# A nanobody at the pocket of Fasciola hepatica fatty acid-binding protein type 2

The starting design was a nanobody whose CDR3 loop reached between the helices and strands of its target, fatty acid-binding protein type 2 from Fasciola hepatica. All structures and outcomes here were computed, with nothing measured in a laboratory.

Target sequence: ADFVGSWKLEHSENMDGVWKALGVPSDMVDKARNEKPEFTFELEGNKMTIKMVSSLKTKTTTFTFGEEFKDETFDNRTVMSTVTKDSENKITQVQKGPEHTTHIVREVTGDKMVITITVGDVKAVNTLRKM

Starting nanobody: QVQLQESGGGLVQAGGSLRLSCTTSGFTVSTAALSWFRQAPGEEREFVGAIGWRDGRTDYADSVKGRFTISRDNAKNTFYLQMNSLKTEDTAVYYCARTFYLGWYPDLTVWGQGTQVTVSS

Predicted starting complex, target first:
Amino acid sequence: ADFVGSWKLEHSENMDGVWKALGVPSDMVDKARNEKPEFTFELEGNKMTIKMVSSLKTKTTTFTFGEEFKDETFDNRTVMSTVTKDSENKITQVQKGPEHTTHIVREVTGDKMVITITVGDVKAVNTLRKM
Amino acid sequence: QVQLQESGGGLVQAGGSLRLSCTTSGFTVSTAALSWFRQAPGEEREFVGAIGWRDGRTDYADSVKGRFTISRDNAKNTFYLQMNSLKTEDTAVYYCARTFYLGWYPDLTVWGQGTQVTVSS
Repeated sequence: ADFVGSWKLEHSENMDGVWKALGVPSDMVDKARNEKPEFTFELEGNKMTIKMVSSLKTKTTTFTFGEEFKDETFDNRTVMSTVTKDSENKITQVQKGPEHTTHIVREVTGDKMVITITVGDVKAVNTLRKM
Repeated sequence: QVQLQESGGGLVQAGGSLRLSCTTSGFTVSTAALSWFRQAPGEEREFVGAIGWRDGRTDYADSVKGRFTISRDNAKNTFYLQMNSLKTEDTAVYYCARTFYLGWYPDLTVWGQGTQVTVSS
């Protein structure tokens, strides 16, 4: 699929707006803004695995498209996500937490992946490049 | 903004008990997840335990299972860590933490300032 491979964050627009909408303190926003995470996508049948590596942590998540799953955090909190395959180059994740619902749309065009994140009326756009 | 403040630390004899508090603002305690961590001198921060947001499940590091209990008091916007049967190995700065999970981006953790627990033999 178009997603398979490794991707590096190249550019981010308004992620601090999303973090503020989620109630994240400004000093933590400053730390997060400086991160350049890398993502590796794998696909086996209807299951996708996303591995994220940054200076702060490594996280691996495996899910089946269309099936709600528990996304656990470093602190063992549970949020519920469902990822829908819109097309071979576009997937949509709805992440439900106790305070917020987050929509994450990932779309691949060539060697670029654009990730659009929406919380309420606040939107951020992130551009990743294939490595 | 989310804010966390620990209290209740101090000096205690081995075998004793302490109860730590984490007073919160900026989110609803009854629906929130929260974790406790600790850090001994020269070591990385270590997970102690957590309480979940949907079903109130608690989870603990093996080193503290059966001795430590996490609870919450919605009326006071406060989470607690009850520490029983304390050992000298439990000496550390204890932190409460709230992690914001974004699904695709590194999780962001808000830390309290920490409270010192010292267990003497």

Numbering runs sequentially along each chain, without an antibody scheme. In CDR3, F100, L102 and L108 lay against the target's helical region, while W104 reached target F39, I115 and I117 on the strands. Framework F37 and F47 met the target's F74–N76 loop. Each trial modified the parent, meaning the best design so far.

## The tip of CDR3 and its flank

Trial 1 combined Y105F and D107F and was predicted to impair binding. Y105 had hydrogen-bonded to the backbone of target A32, and D107 had formed a salt bridge with target K57. Phenylalanine can do neither, but the variant could not be placed reliably, and neither loss could be singled out.

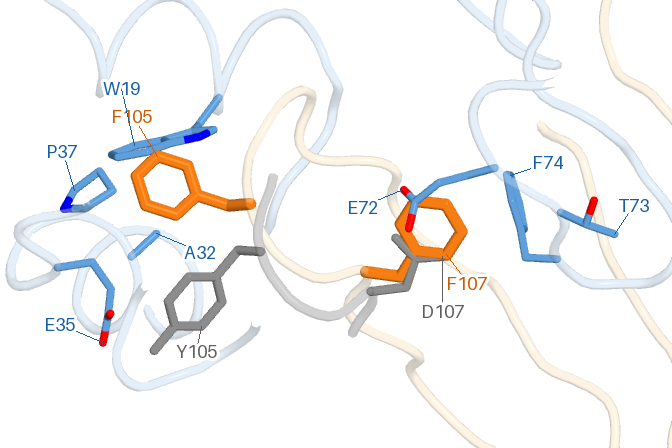
Y105F and D107F near target W19, A32 and F74, with the old binder overlaid on the new pose (old side chains gray, new orange, target blue). In every panel, a dashed line is a polar contact in that particular model; the discussion ignores those that don't recur across predictions.

With G103P in trial 2, computed binding went down. Glycine had only grazed target Q95, I104 and R106, and no dependable pose emerged with proline. The loop may need glycine's small size or flexibility here.

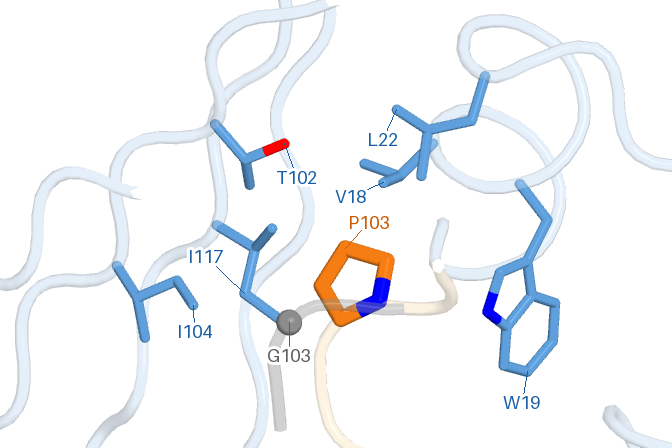
G103P near target W19, T102 and I104, with the old binder overlaid on the new pose.

Trial 3, W104D, was predicted to improve binding. Tryptophan had lain among target M15, F39, I115 and I117, whereas aspartate touched target F39 and I50 and formed a salt bridge with target R106. Pairing that charge within a largely nonpolar pocket probably helped, and binder Y105 took over several of the tryptophan's contacts. This design became the parent.

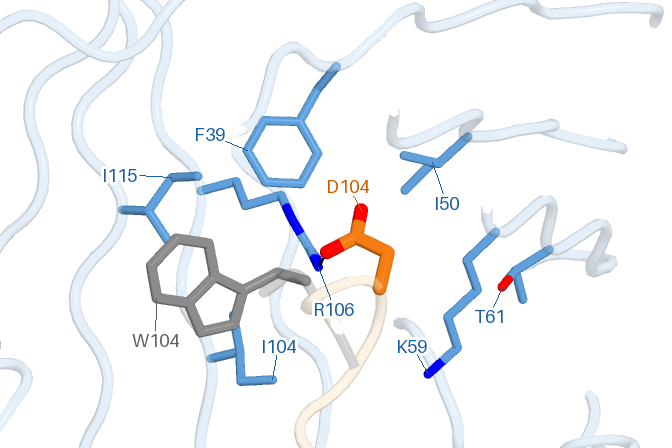
W104D beside target F39, I50 and R106.

## CDR1 and the length of CDR3

In trial 4, A33V in CDR1 with Y105W was computed to be probably unfavorable. A33 had skimmed target R77, while valine rested on target T78. Tryptophan reached target L9, W19 and P37 but lacked tyrosine's contacts with target F39 and I117 and its hydrogen bonds. Either substitution could have been responsible, and the parent stayed.

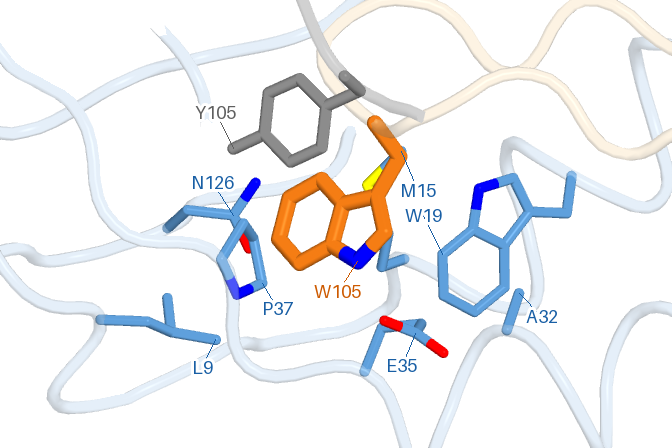
Y105W among target L9, M15, W19 and P37.

T99V, near the base of CDR3, left computed binding about the same in trial 5. Threonine had scarcely met target D75, whereas valine lay against both target F74 and D75. Hydrogen bonds lost elsewhere may have offset the added packing, and the substitution was not kept.

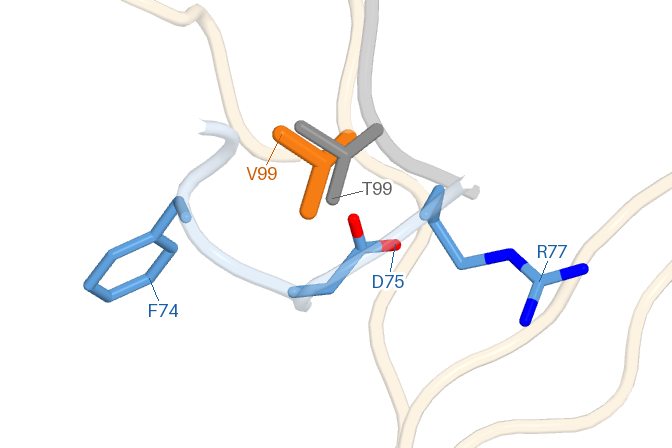
T99V beside target F74, D75 and R77.

Trial 6 paired F100W with D107A, and computed binding fell. F100 had covered target G23 and V24, and in this parent D107 had formed a salt bridge with target K59. Extra bulk or the missing charge could have mattered, but the new arrangement was too uncertain to tell.

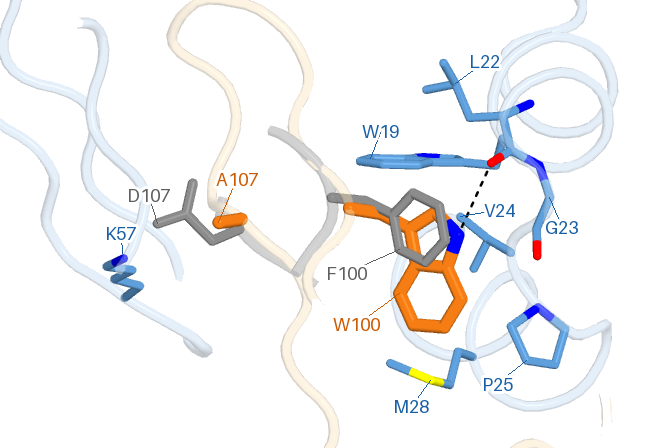
F100W and D107A with target G23, V24 and K57.

L102I and P106F, in trial 7, were computed to be unfavorable. Isoleucine kept leucine's contacts with target W19 and I117, while phenylalanine exchanged proline's contact with target M52 for target W19, A32 and L56. Binder D104 also lost touch with target F39, suggesting that the new shapes disturbed the loop's seating.

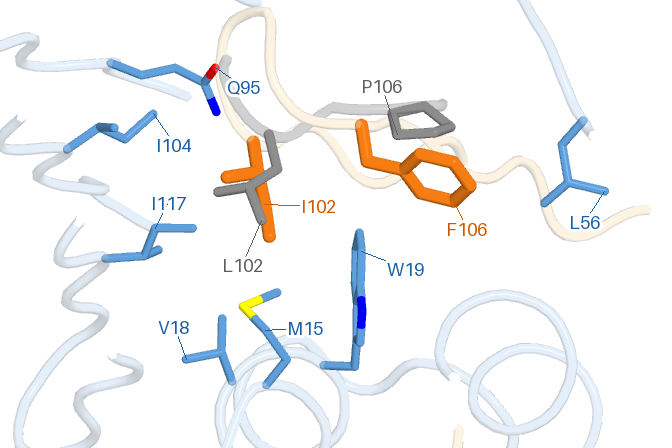
L102I and P106F among target W19, L56, I104 and I117.

Trial 8 paired Y101H with Y105W, and computed binding went up. Histidine kept tyrosine's contacts with target T73, V79 and Q95, though not its hydrogen bond to target D75. Unlike in trial 4, W105 retained target F39 and I117, and it added target W19 and I115. Fuller packing of the pocket is a plausible cause, although neither substitution was tested alone. Both passed into the new parent.

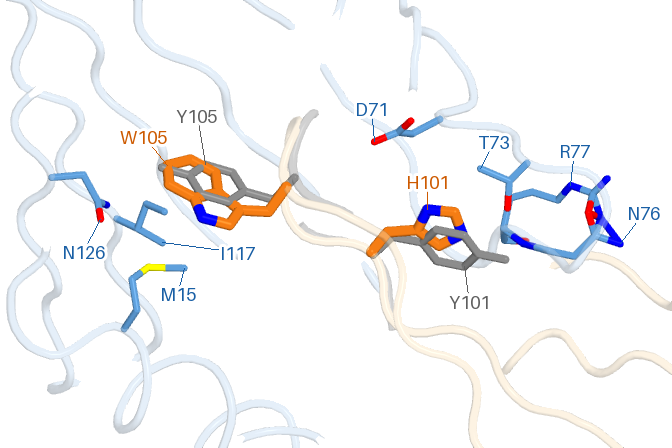
Y101H and Y105W with target M15, T73, I117 and N126.

## CDR2 at the rim and CDR3 in the pocket

Trial 9, W53G in CDR2, was predicted to impair binding greatly. Tryptophan had spread across target T78, K96, G97 and P98, and the glycine variant had no trustworthy pose. In this particular sequence, that rim contact may have steadied the nanobody.

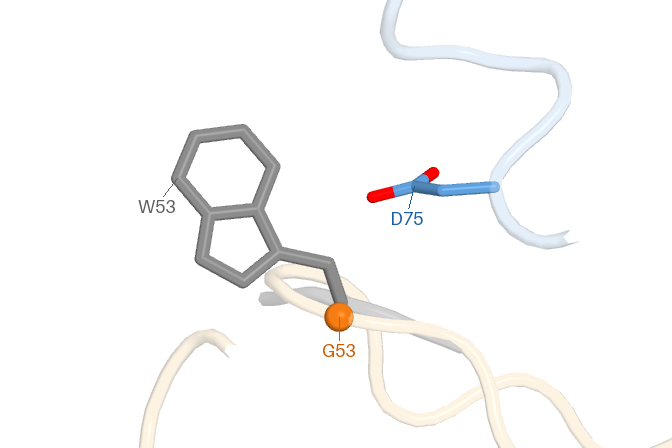
W53G and target D75, with the old binder overlaid on the new pose.

Trial 10 combined W53G with T99V and left predicted binding essentially unchanged, so the parent stayed. G53 only brushed target P98 and E99, while V99 added target F74 to threonine's contact with target D75, and the nanobody shifted. Valine, neutral in trial 5, apparently compensated for the missing ring, perhaps through this different seating.

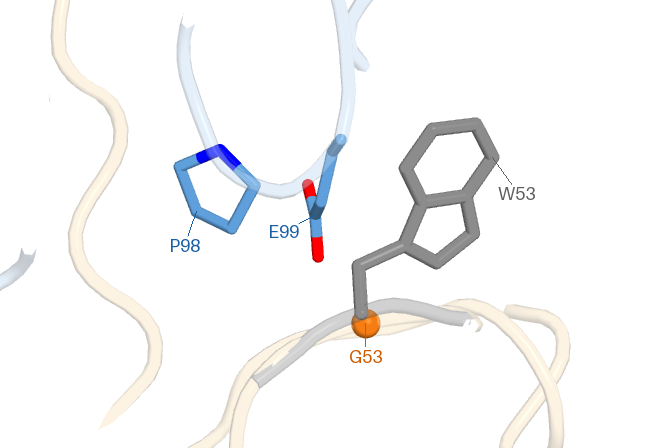
W53G near target P98 and E99, with the old binder overlaid on the new pose.

With W105L and D107L in trial 11, computed binding dropped sharply. W105 had filled the space between target M15, W19, F39 and I117, and D107 had paired with target K59. Leucine offers less surface than the first and lacks the charge of the second, but no reliable structure showed which mattered more.

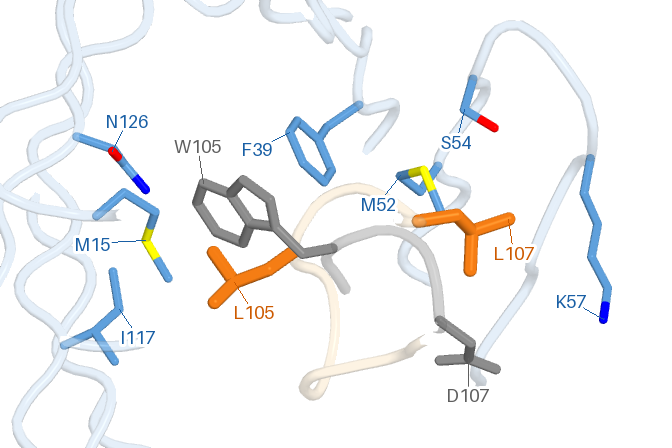
W105L and D107L with target M15, F39, K57 and I117.

In trial 12, F100N with P106I was computed to be strongly unfavorable. F100 had rested on target G23 and V24, and P106 on target M52, but their replacements could not be located with confidence. A polar amide may suit that nonpolar patch poorly, and removing proline may have loosened the loop.

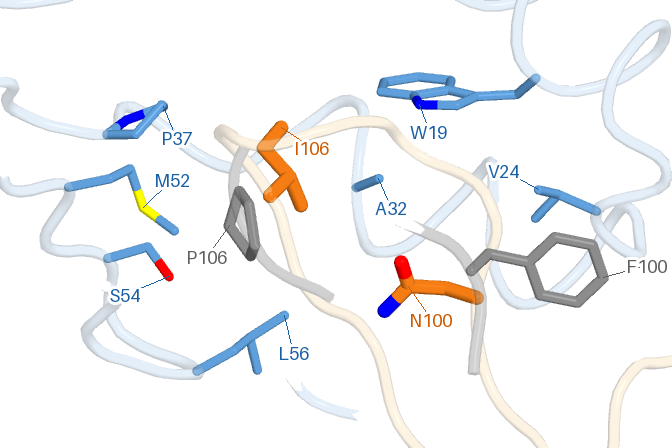
F100N and P106I with target W19, V24, M52 and L56.

Trial 13, W53S with D104Y, was predicted to impair binding. Serine replaced tryptophan's broad rim contact with packing on target P98 and a hydrogen bond to its backbone. Tyrosine gave up the salt bridge to target R106 and touched target F39, I115 and I117, much as the original W104 had. This fit a preference for an acid at 104, although the second substitution and a shifted pose clouded the comparison.

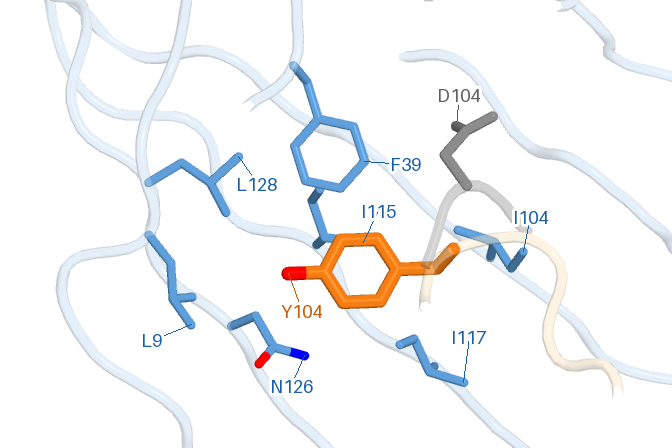
D104Y among target F39, I115, I117 and N126.

H101Y and L102M together sent computed binding far down in trial 14. Tyrosine regained its hydrogen bond to target D75 but lacked histidine's backbone bond to target Q95. Methionine stayed by target W19, exchanging leucine's contacts with target L22 and I117 for V24 as the nanobody moved. Losing that link between helix and strand may have contributed.

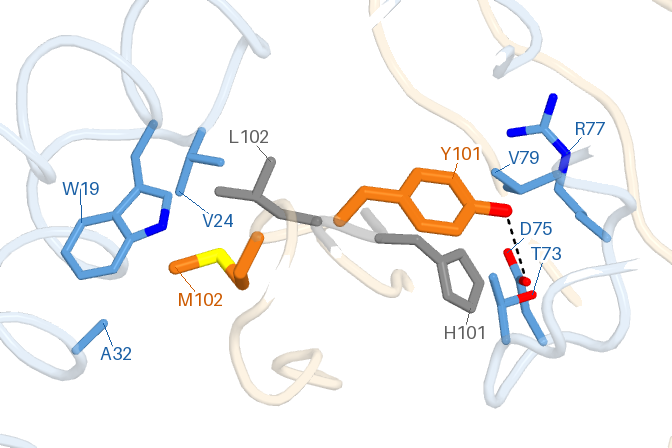
H101Y and L102M with target W19, V24, T73 and D75.

Trial 15 combined W53G and H101Y and was computed to be favorable. Glycine left only faint contact with target P98 and E99. Tyrosine kept target T73 and V79 and added target R77 and H100, while binder A33 gained a backbone hydrogen bond to target E99. Since W53G alone had been strongly unfavorable, its effect depended on position 101, and the smaller residue may have let tyrosine settle differently. The pair was carried forward.

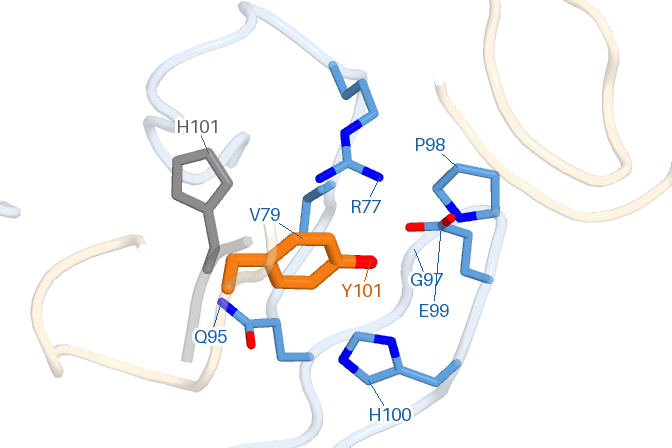
H101Y among target R77, V79, Q95 and H100.

## CDR1 and position 101

In trial 16, T31I in CDR1 with Y101W was predicted to impair binding. Both threonine and isoleucine merely grazed target P98 and E99. Tryptophan kept most of tyrosine's contacts but traded target R77 for G97, and binder T109 lost target F74. These small differences did not clearly explain the result.

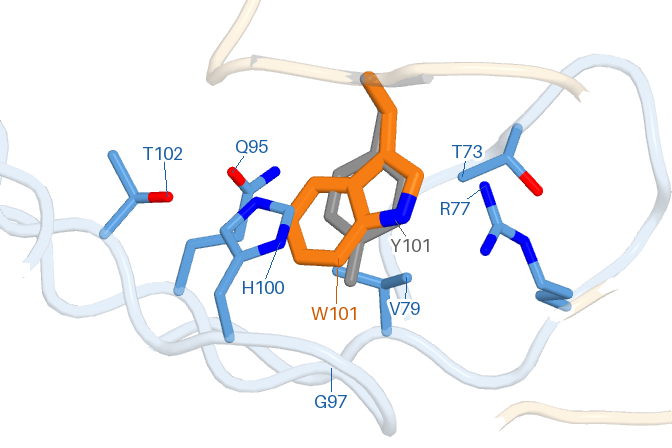
Y101W among target T73, V79, G97 and H100.

## The interface as a whole

The best design came from trial 15 and was predicted to bind far better than the start, with moderate confidence in its modelled interface. It carried W53G, W104D and Y105W, position 101 having returned to tyrosine.

Final nanobody: QVQLQESGGGLVQAGGSLRLSCTTSGFTVSTAALSWFRQAPGEEREFVGAIGGRDGRTDYADSVKGRFTISRDNAKNTFYLQMNSLKTEDTAVYYCARTFYLGDWPDLTVWGQGTQVTVSS

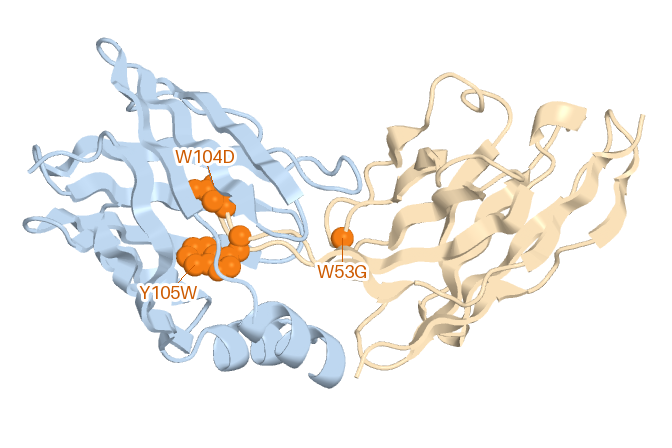
The final complex, with the target pale blue, the binder pale orange and the side chains that differ from the start as orange spheres.

The predictions favored a CDR3 that matched both the charge and the nonpolar lining of the pocket. The clearest preference was for aspartate at 104, opposite target R106. Beside it, the best design placed a large aromatic at 105 against target M15, F39 and I117, leucine at 102 between target W19 and I117, and phenylalanine at 100 on target V24. Position 101 accepted histidine or tyrosine depending on its partners, and glycine at 53 was tolerated only alongside V99 or Y101.

The predictions argued against proline at 103 and a bulky aromatic at 104. They also disfavored every design that replaced F100, L102, P106 or D107, although those positions were only changed in paired substitutions, so their individual importance remained uncertain.